Side-chain replacements in a minibinder for an Alicyclobacillus DUF6385 domain-containing protein

The starting design is an 82-residue minibinder that lays its first strand against a DUF6385 domain-containing protein from Alicyclobacillus. The structures are all predictions, and each effect comes from comparing modelled interfaces rather than from an experiment.

Target sequence: MTRPKIRARRSALIFLEQRYTVLATDEFVPLPLEDISHAVQYVYLIHNTGDADAQVFVQVGTDHESLADDLEGILTIRSNQTTVVTPLRFSKFVRLLYRCADPEKTTKLRIVFQAQILR

Starting binder: MRYRRITERRAARLIRRLTRALERRGYSASVLLDADTGDVNVYIAPDSVLVATVRPDGRLEIHRGYPARDIERAIDRVVAAA

Folding the sequences together gives this model.
């Protein structure tokens, strides 16, 4: 039996990283959408460097108009805490939303999105 | 005395107005307050492109020849009214 050409092209694994340093106030703000349609894996790393608790949650969706909350729900990140968020749902797009839990305070977040993408 | 808190309230209103104006035009926008500089940065999906920055003193910077002039005009109108 002749072996058909197994692949016409080779795939390459690319590491992507996006960093955000944001001030969290009392309303949820979405980070920019990240295209995860070709991601092998991805995470958000969140470090609360400020003096108040932060709250975050993740949305996933098939397009920018069809986003649903991830099943993990709202997570609280205390002052000086670092947490990893790995959404339970997979979809084409993901974004993180953040706020300060206390409506009378603000806090500072350093947020890093990391992904391994197949070409 | 808390002059920084007053500035944060102004930034929050600007963020809401910018987000509303861009979403009304069909764009997915993220409008972020930078914790270190006080800048309000406007990103447009899907490529997370930074298109504009509003400085704490109110100056608007458009970050490239982004071809969608309706985006630039929408941002400029909101900033000018603030």
């Amino acid at each position: 039996m002749t072996r058909p050409k197994i692949r016409a092209r080779r795939s390459a694994l690319i590491f992507l990283e996006q960093r955000y340093t944001v001030l969290a106030t009392d309303e949820f703000v979405p980070l920019p959408l990240e295209d995860i349609s070709h991601a092998v894996q991805y995470v958000y790393l969140i470090h609360n460097t400020g003096d108040a608790d932060a709250q975050v949650f993740v949305q996933v969706g098939t397009d920018h108009e069809s986003l649903a909350d991830d099943l993990e729900g709202i997570l609280t990140i205390r002052s000086n805490q670092t947490t990893v968020v790995t959404p339970l749902r997979f979809s084409k797009f993901v974004r993180l939303l953040y706020r300060c839990a206390d409506p009378e305070k603000t806090t500072k977040l350093r947020i890093v999105f990391q992904a391994q993408i197949l070409r | 005395m808390r002059y920084r808190r007053i500035t944060e309230r102004r930034a929050a209103r600007l963020i809401r107005r910018l987000t509303r104006a861009l979403e009304r035009r069909g764009y997915s926008a993220s409008v972020l307050l930078d914790a270190d500089t006080g800048d309000v940065n406007v990103y447009i999906a899907p490529d997370s492109v930074l298109v504009a920055t509003v400085r704490p003193d109110g100056r608007l910077e458009i970050h490239r020849g982004y071809p969608a002039r309706d985006i630039e005009r929408a941002i400029d109108r909101v900033v000018a009214a603030a």

Binder Leu33 and Ala35 form backbone hydrogen bonds with target Leu23 and Thr21, extending a target strand. Binder Leu32 rests in a hydrophobic patch of target Tyr20, Val22, Leu31 and Tyr98, while binder Ser30 hydrogen-bonds to the backbone of target Pro30 and Leu31. From the binder's first helix, Glu8 touches target Leu23 and Arg16 pairs with target Glu27. Further contacts join binder Asp36 to target Lys108, binder Ser28 to target His64, and binder Tyr43 and Ser48 to target Pro32. All replacements below are in the binder.

1. Leu32 to Glu, Asp34 to Ser and Ser48 to Leu together are predicted to impair binding severely. No reliable complex emerges, so there are no new contacts to inspect. Putting a carboxylate into the hydrophobic patch around target Tyr20 and Val22 is the likeliest cause, although the other replacements may contribute. The starting design stays.

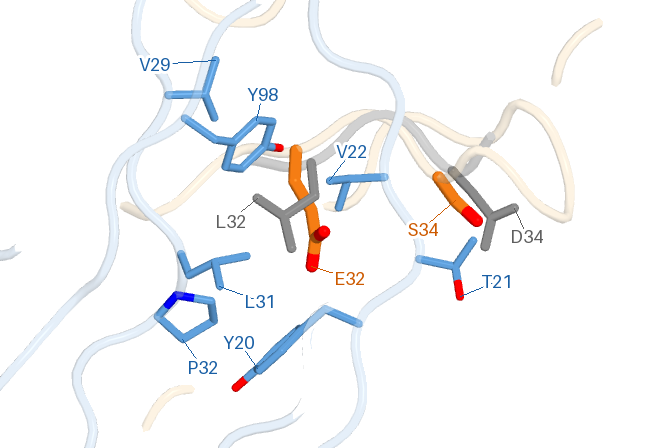
Leu32 to Glu and Asp34 to Ser near target Tyr20, Val22, Leu31 and Tyr98, with old side chains gray, new ones orange and target residues blue. Each close-up shows one of several predicted models, with close polar atoms joined by dashes; the description keeps to bonds found in a majority of the models.

2. Leu33 to Tyr is predicted to improve binding. This first-strand position keeps its backbone hydrogen bond and packing with target Leu23, and the ring may cover that leucine better. Elsewhere, binder Asp36 gains a hydrogen bond to target Thr21 and a salt bridge with target Arg110, while binder Ala35 loses touch with target Leu23. Tyr33 is carried forward.

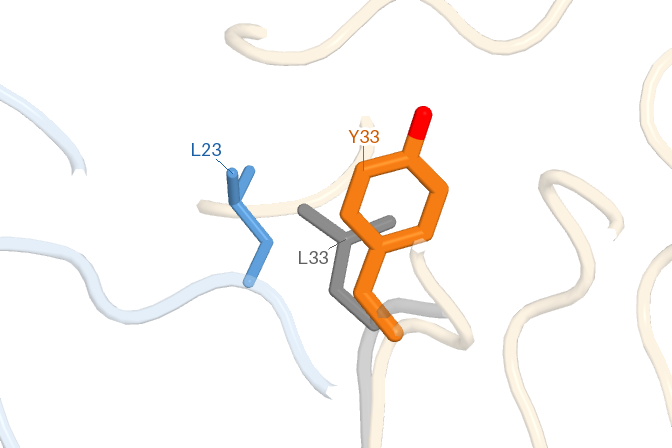
Leu33 to Tyr beside target Leu23.

3. Glu23 to Arg with Ala35 to Thr is expected to enhance affinity. Neither residue at helix position 23 contacts the target steadily, though binder Arg20 now forms a salt bridge with target Glu27. In the loop after the first strand, Thr35 keeps the backbone bond to target Thr21 and packs against target Val22, Leu23 and Lys108. Its branched side chain plausibly fits there, but the credit cannot be divided. Both replacements are kept.

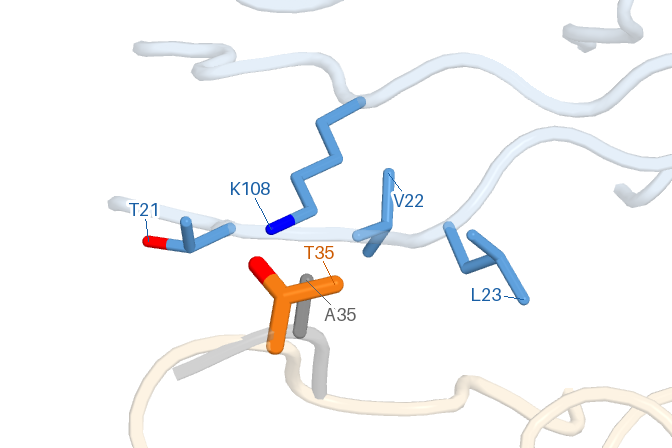
Ala35 to Thr among target Thr21, Val22, Leu23 and Lys108.

4. Combining Ser30 to Ile, Thr35 to Met and Pro46 to Thr is predicted to diminish binding sharply. Met35 and Thr46 largely preserve their predecessors' contacts. Ile30, however, has no hydroxyl, and it loses the hydrogen bonding to the backbone of target Pro30 and Leu31. Binder Leu32 also slips off target Tyr20. That makes position 30 the main suspect, and none of these is retained.

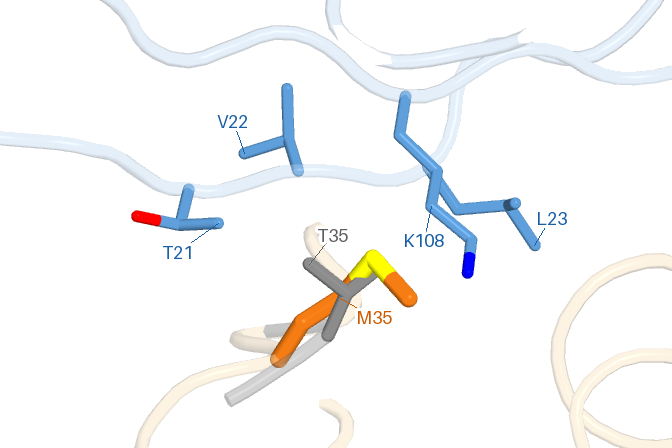
Thr35 to Met with target Thr21, Val22, Leu23 and Lys108.

5. Asp34 to Tyr plus Tyr43 to Phe leaves predicted binding about the same. Asp34 only grazes target Thr21, whereas Tyr34 packs against target Tyr20, a gain perhaps offset by binder Asp36 losing its hydrogen bond to target Thr21. On the second strand, Phe43 covers target Pro32 as the tyrosine does, suggesting the hydroxyl matters little. The best design so far is unchanged.

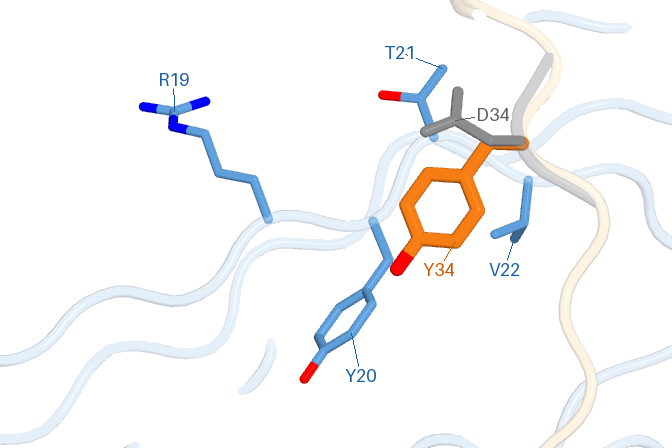
Asp34 to Tyr near target Arg19, Tyr20, Thr21 and Val22.

6. With Ser30 to Trp and Thr35 to Lys, affinity is expected to drop steeply. The binder has no dependable placement. Tryptophan is probably too bulky for the serine's spot against target Leu31 and Pro32, and Lys35 would bring a positive charge near target Lys108. Either could be responsible, and both are dropped.

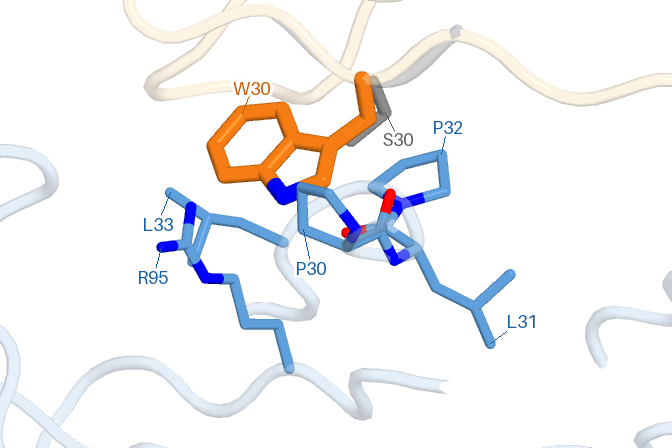
Ser30 to Trp near target Pro30, Leu31, Pro32, Leu33 and Arg95, with the variant laid onto the earlier design's pose.

7. Asp34 to Asn and Ala45 to Trp are predicted to impair binding. Asn34 remains as peripheral as the aspartate. At loop position 45, alanine touches target His64, and tryptophan extends to target Leu33, Asp63 and Phe93 as well, while binder Pro46 loses His64. The large ring may displace its own loop, so broader contact need not mean a better fit. The variant is set aside.

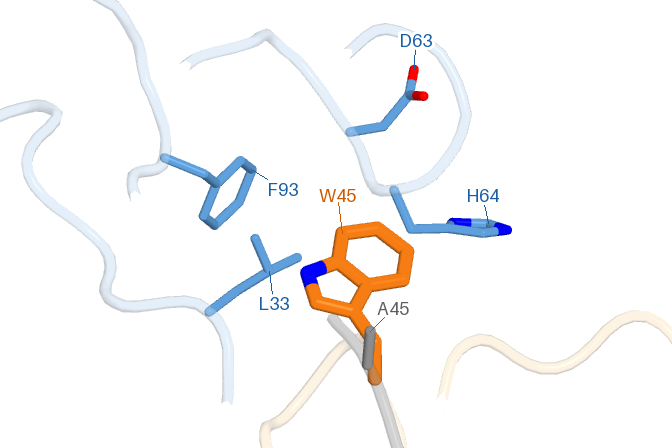
Ala45 to Trp among target Leu33, Asp63, His64 and Phe93.

8. Glu8 to Gln, Ala29 to Gly and Tyr43 to Phe are expected to reduce affinity. Gln8 keeps the packing on target Leu23 and the hydrogen bond to target Thr106, Phe43 keeps target Pro32, and position 29 still only brushes target Pro30. The contacts don't explain the decline. Glycine might loosen the first strand, or the charge of Glu8 might matter. None is adopted.

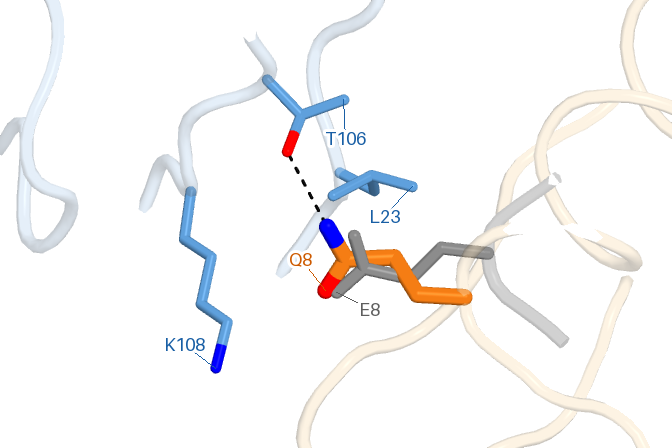
Glu8 to Gln near target Leu23, Thr106 and Lys108.

9. Arg20 to Phe makes no appreciable difference to predicted binding. The helix loses this residue's salt bridge with target Glu27, and phenylalanine finds no lasting partner. The bridge therefore seems dispensable, possibly because binder Arg16 also lies against that glutamate. Arg20 stays.

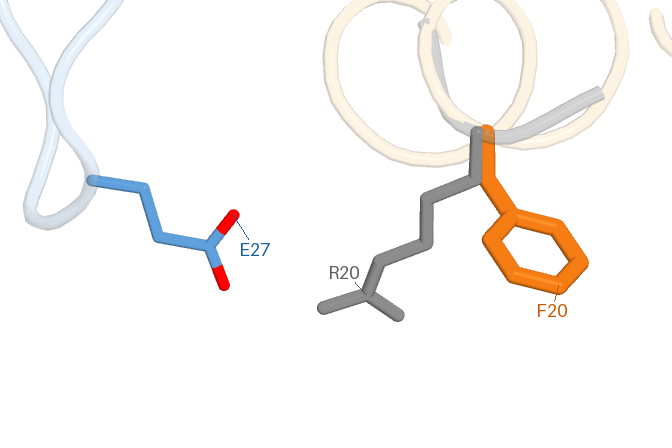
Arg20 to Phe beside target Glu27.

10. Ala29 to Leu alone is predicted to diminish binding greatly. Both side chains, at the start of the first strand, hardly reach target Pro30. Elsewhere, binder Glu8 trades its hydrogen bond with target Thr106 for a salt bridge with target Lys108, and other polar contacts appear. These shifts don't account for so large a loss, so leucine may be disturbing the binder's own structure. It is discarded.

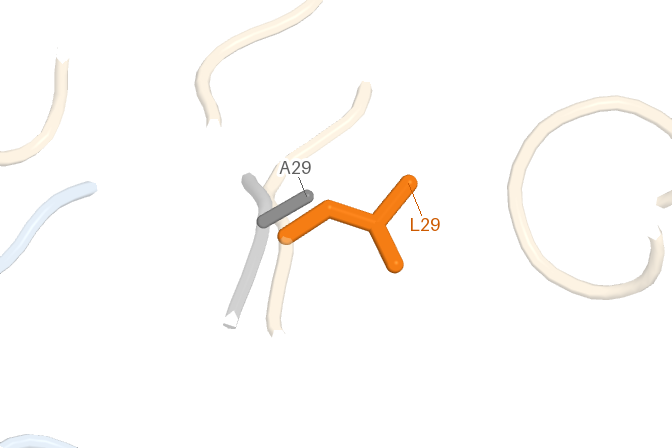
Ala29 to Leu, with no target residue close enough to be drawn.

11. Glu8 to Thr, Thr35 to Asp and Asp36 to Lys are expected to reduce affinity heavily. The shorter Thr8 no longer bonds to target Thr106. Asp35 gives up packing on target Val22, Leu23 and Lys108, and Lys36 leaves target Thr21. The backbone bonds from binder positions 33 and 35 disappear too, which suggests the strand pairing is coming apart. The best design so far stands.

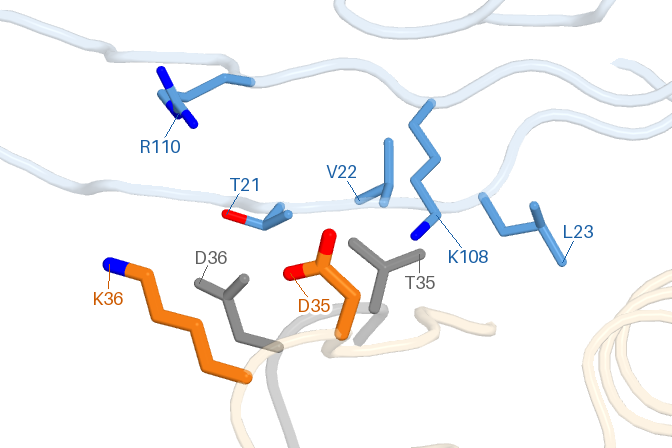
Thr35 to Asp and Asp36 to Lys near target Thr21, Val22, Leu23, Lys108 and Arg110.

12. Ala12 to Ile, Ala29 to Pro and Arg64 to Pro are predicted to boost binding. On the helix, Ile12 offers target Thr25 more hydrophobic surface than alanine, and binder Arg16 now forms salt bridges with target Asp26 and Glu27. Pro29 scarcely touches the target, and loop position 64 has no steady contact before or after, so the prolines may act by stiffening the binder. The contributions can't be separated, and all three are carried forward.

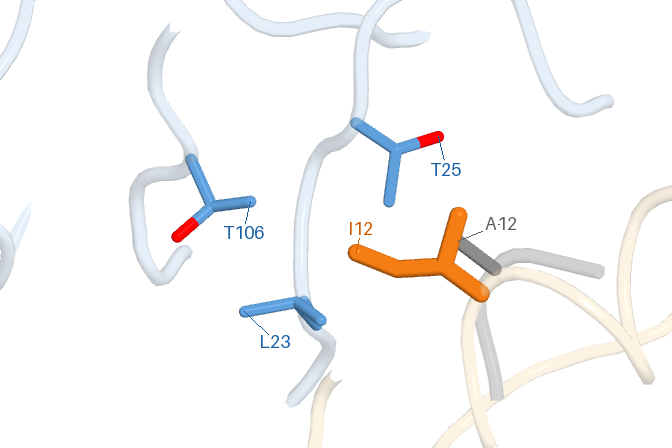
Ala12 to Ile near target Leu23, Thr25 and Thr106.

13. Leu32 to Met with Asp36 to Asn is predicted to impair binding badly. Met32 stays in the hydrophobic patch but loses target Tyr98, and Asn36 touches target Thr21 without the aspartate's hydrogen bond. Although both replacements look conservative, the site may need leucine's branched shape, the carboxylate, or both. Neither is kept.

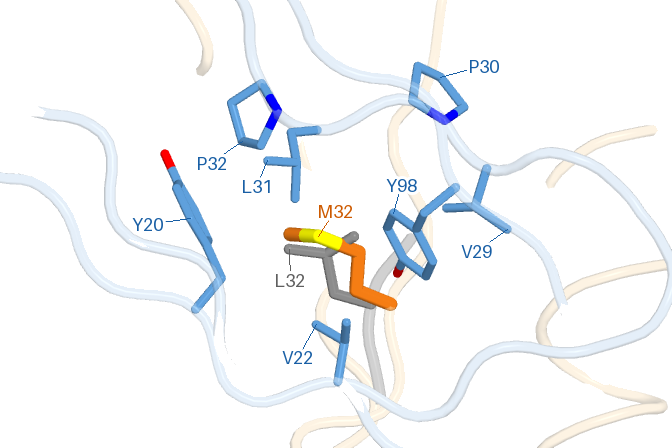
Leu32 to Met in the patch around target Tyr20, Val22, Leu31, Pro32 and Tyr98.

14. A large fall in affinity is expected from Glu8 to Ala and Pro29 to Leu. Ala8 is too short to reach target Thr106 and only skims target Leu23, which binder Ile12 now contacts. Leu29 again adds almost nothing at the interface. Since leucine there is already costly alone in variant 10, the loss can't be pinned on Ala8. Glu8 and Pro29 remain.

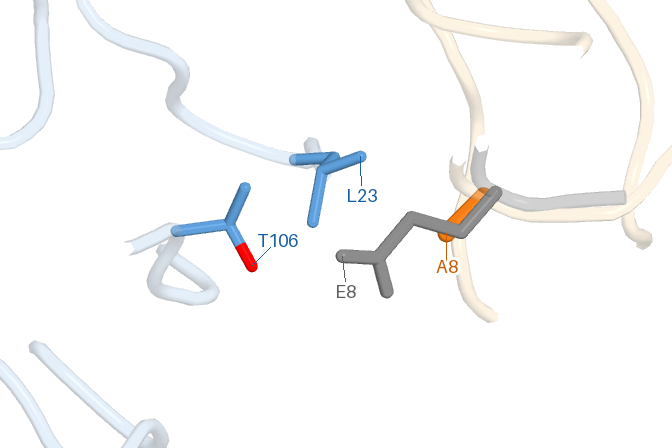
Glu8 to Ala near target Leu23 and Thr106.

15. Thr35 to Ser and Ala45 to Arg are predicted to diminish binding drastically. Ser35 holds the backbone bond to target Thr21 but, lacking threonine's methyl group, loses target Val22 and Leu23. Arg45 makes no stable contact where alanine nestles against target Leu33 and His64. Lost packing at both sites is a plausible cause, and the variant goes no further.

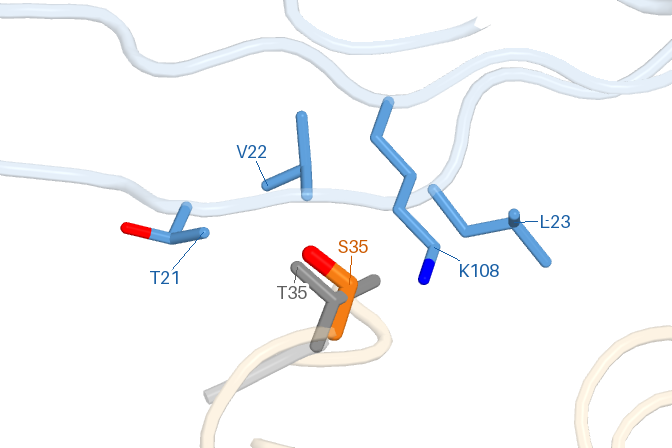
Thr35 to Ser with target Thr21, Val22, Leu23 and Lys108.

16. Ser30 to Leu plus Ser48 to Tyr is expected to reduce affinity severely. The modelled complex is too uncertain to read. Both serines hydrogen-bond to the target backbone, Ser30 at Pro30 and Leu31, and third-strand Ser48 at Leu33. Larger side chains probably can't fit so close to that loop, so the serines stay.

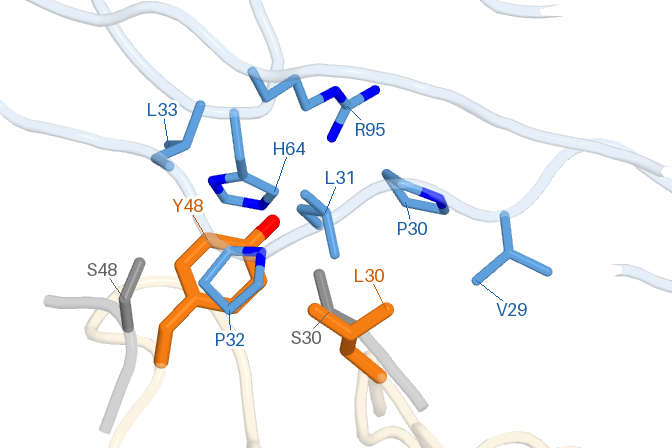
Ser30 to Leu and Ser48 to Tyr near target Pro30, Leu31, Pro32, Leu33 and His64.

17. Arg16 to Gln and Asp36 to Lys are predicted to impair binding. The binder adopts a different pose. Gln16 lies on target Leu23, without the salt bridges to target Asp26 and Glu27, while Lys36 leaves target Thr21 to touch target Arg19 and bond to the backbone of target Glu17. The original charges may help hold the binder in register. Both replacements are passed over.

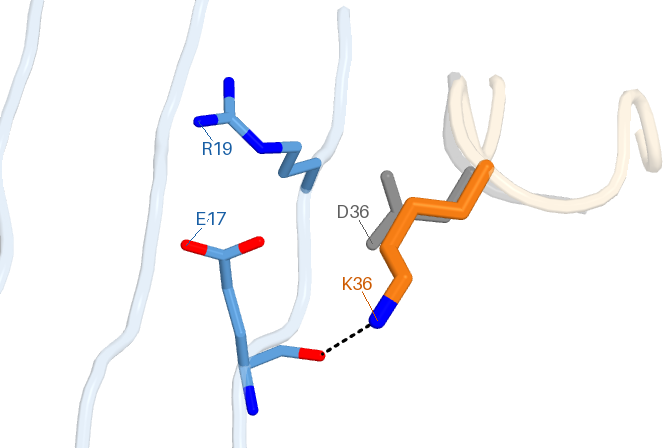
Asp36 to Lys near target Glu17 and Arg19, with the old binder laid onto the new pose.

18. Glu8 to Arg, Arg16 to Val and Tyr33 to Met together are predicted to diminish binding strongly. No trustworthy arrangement is found. The variant reverses the charge beside target Thr106, removes the partner of target Asp26 and Glu27, and takes the ring off target Leu23. Any of these could contribute, and none is kept.

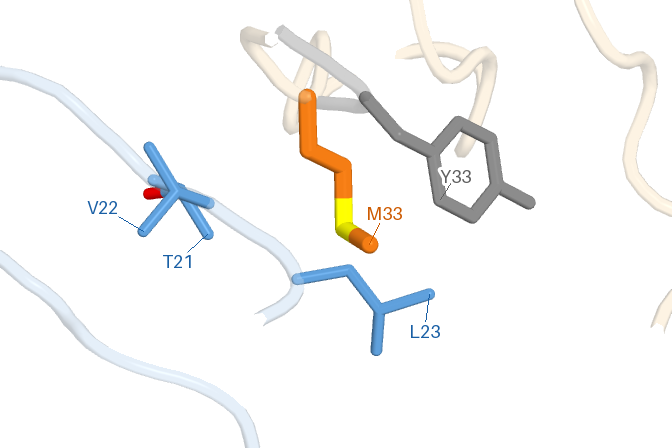
Tyr33 to Met near target Thr21, Val22 and Leu23.

The best design overall is variant 12, which carries Ala12 to Ile, Glu23 to Arg, Ala29 to Pro, Leu33 to Tyr, Ala35 to Thr and Arg64 to Pro. Its interface is modelled with confidence, and it is predicted to bind far better than the starting design.

Final binder: MRYRRITERRAIRLIRRLTRALRRRGYSPSVLYDTDTGDVNVYIAPDSVLVATVRPDGRLEIHPGYPARDIERAIDRVVAAA

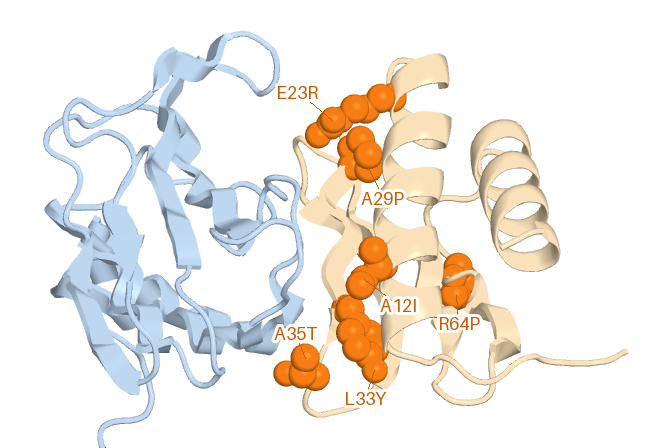
The whole final complex, with the target pale blue, the binder pale orange and side chains that differ from the start as orange spheres.

For this target, the predictions favor a binder strand paired with target Thr21 and Leu23 through the backbone of binder positions 35 and 33. They favor leucine at 32 for the hydrophobic patch, tyrosine at 33 over target Leu23, threonine at 35 against target Val22 and Leu23, and aspartate at 36 for target Thr21. Small side chains suit the binder positions near the target's loops: serine at 30 and 48 for backbone hydrogen bonds, and alanine at 45. On the helix, the preferred set is Glu8 for target Thr106, Ile12 for target Thr25 and Arg16 for target Asp26 and Glu27.

Binder positions 20 and 34 look more forgiving, as does the choice of aromatic ring at 43. The predictions argue against bulk at 30, 45 and 48, charge at 32 or 35, lysine at 36, and leucine at 29, where alanine or proline fares better. Most of these preferences come from combined replacements, and only the gain from Tyr33, the cost of Leu29 and the tolerance of Phe20 are seen in isolation.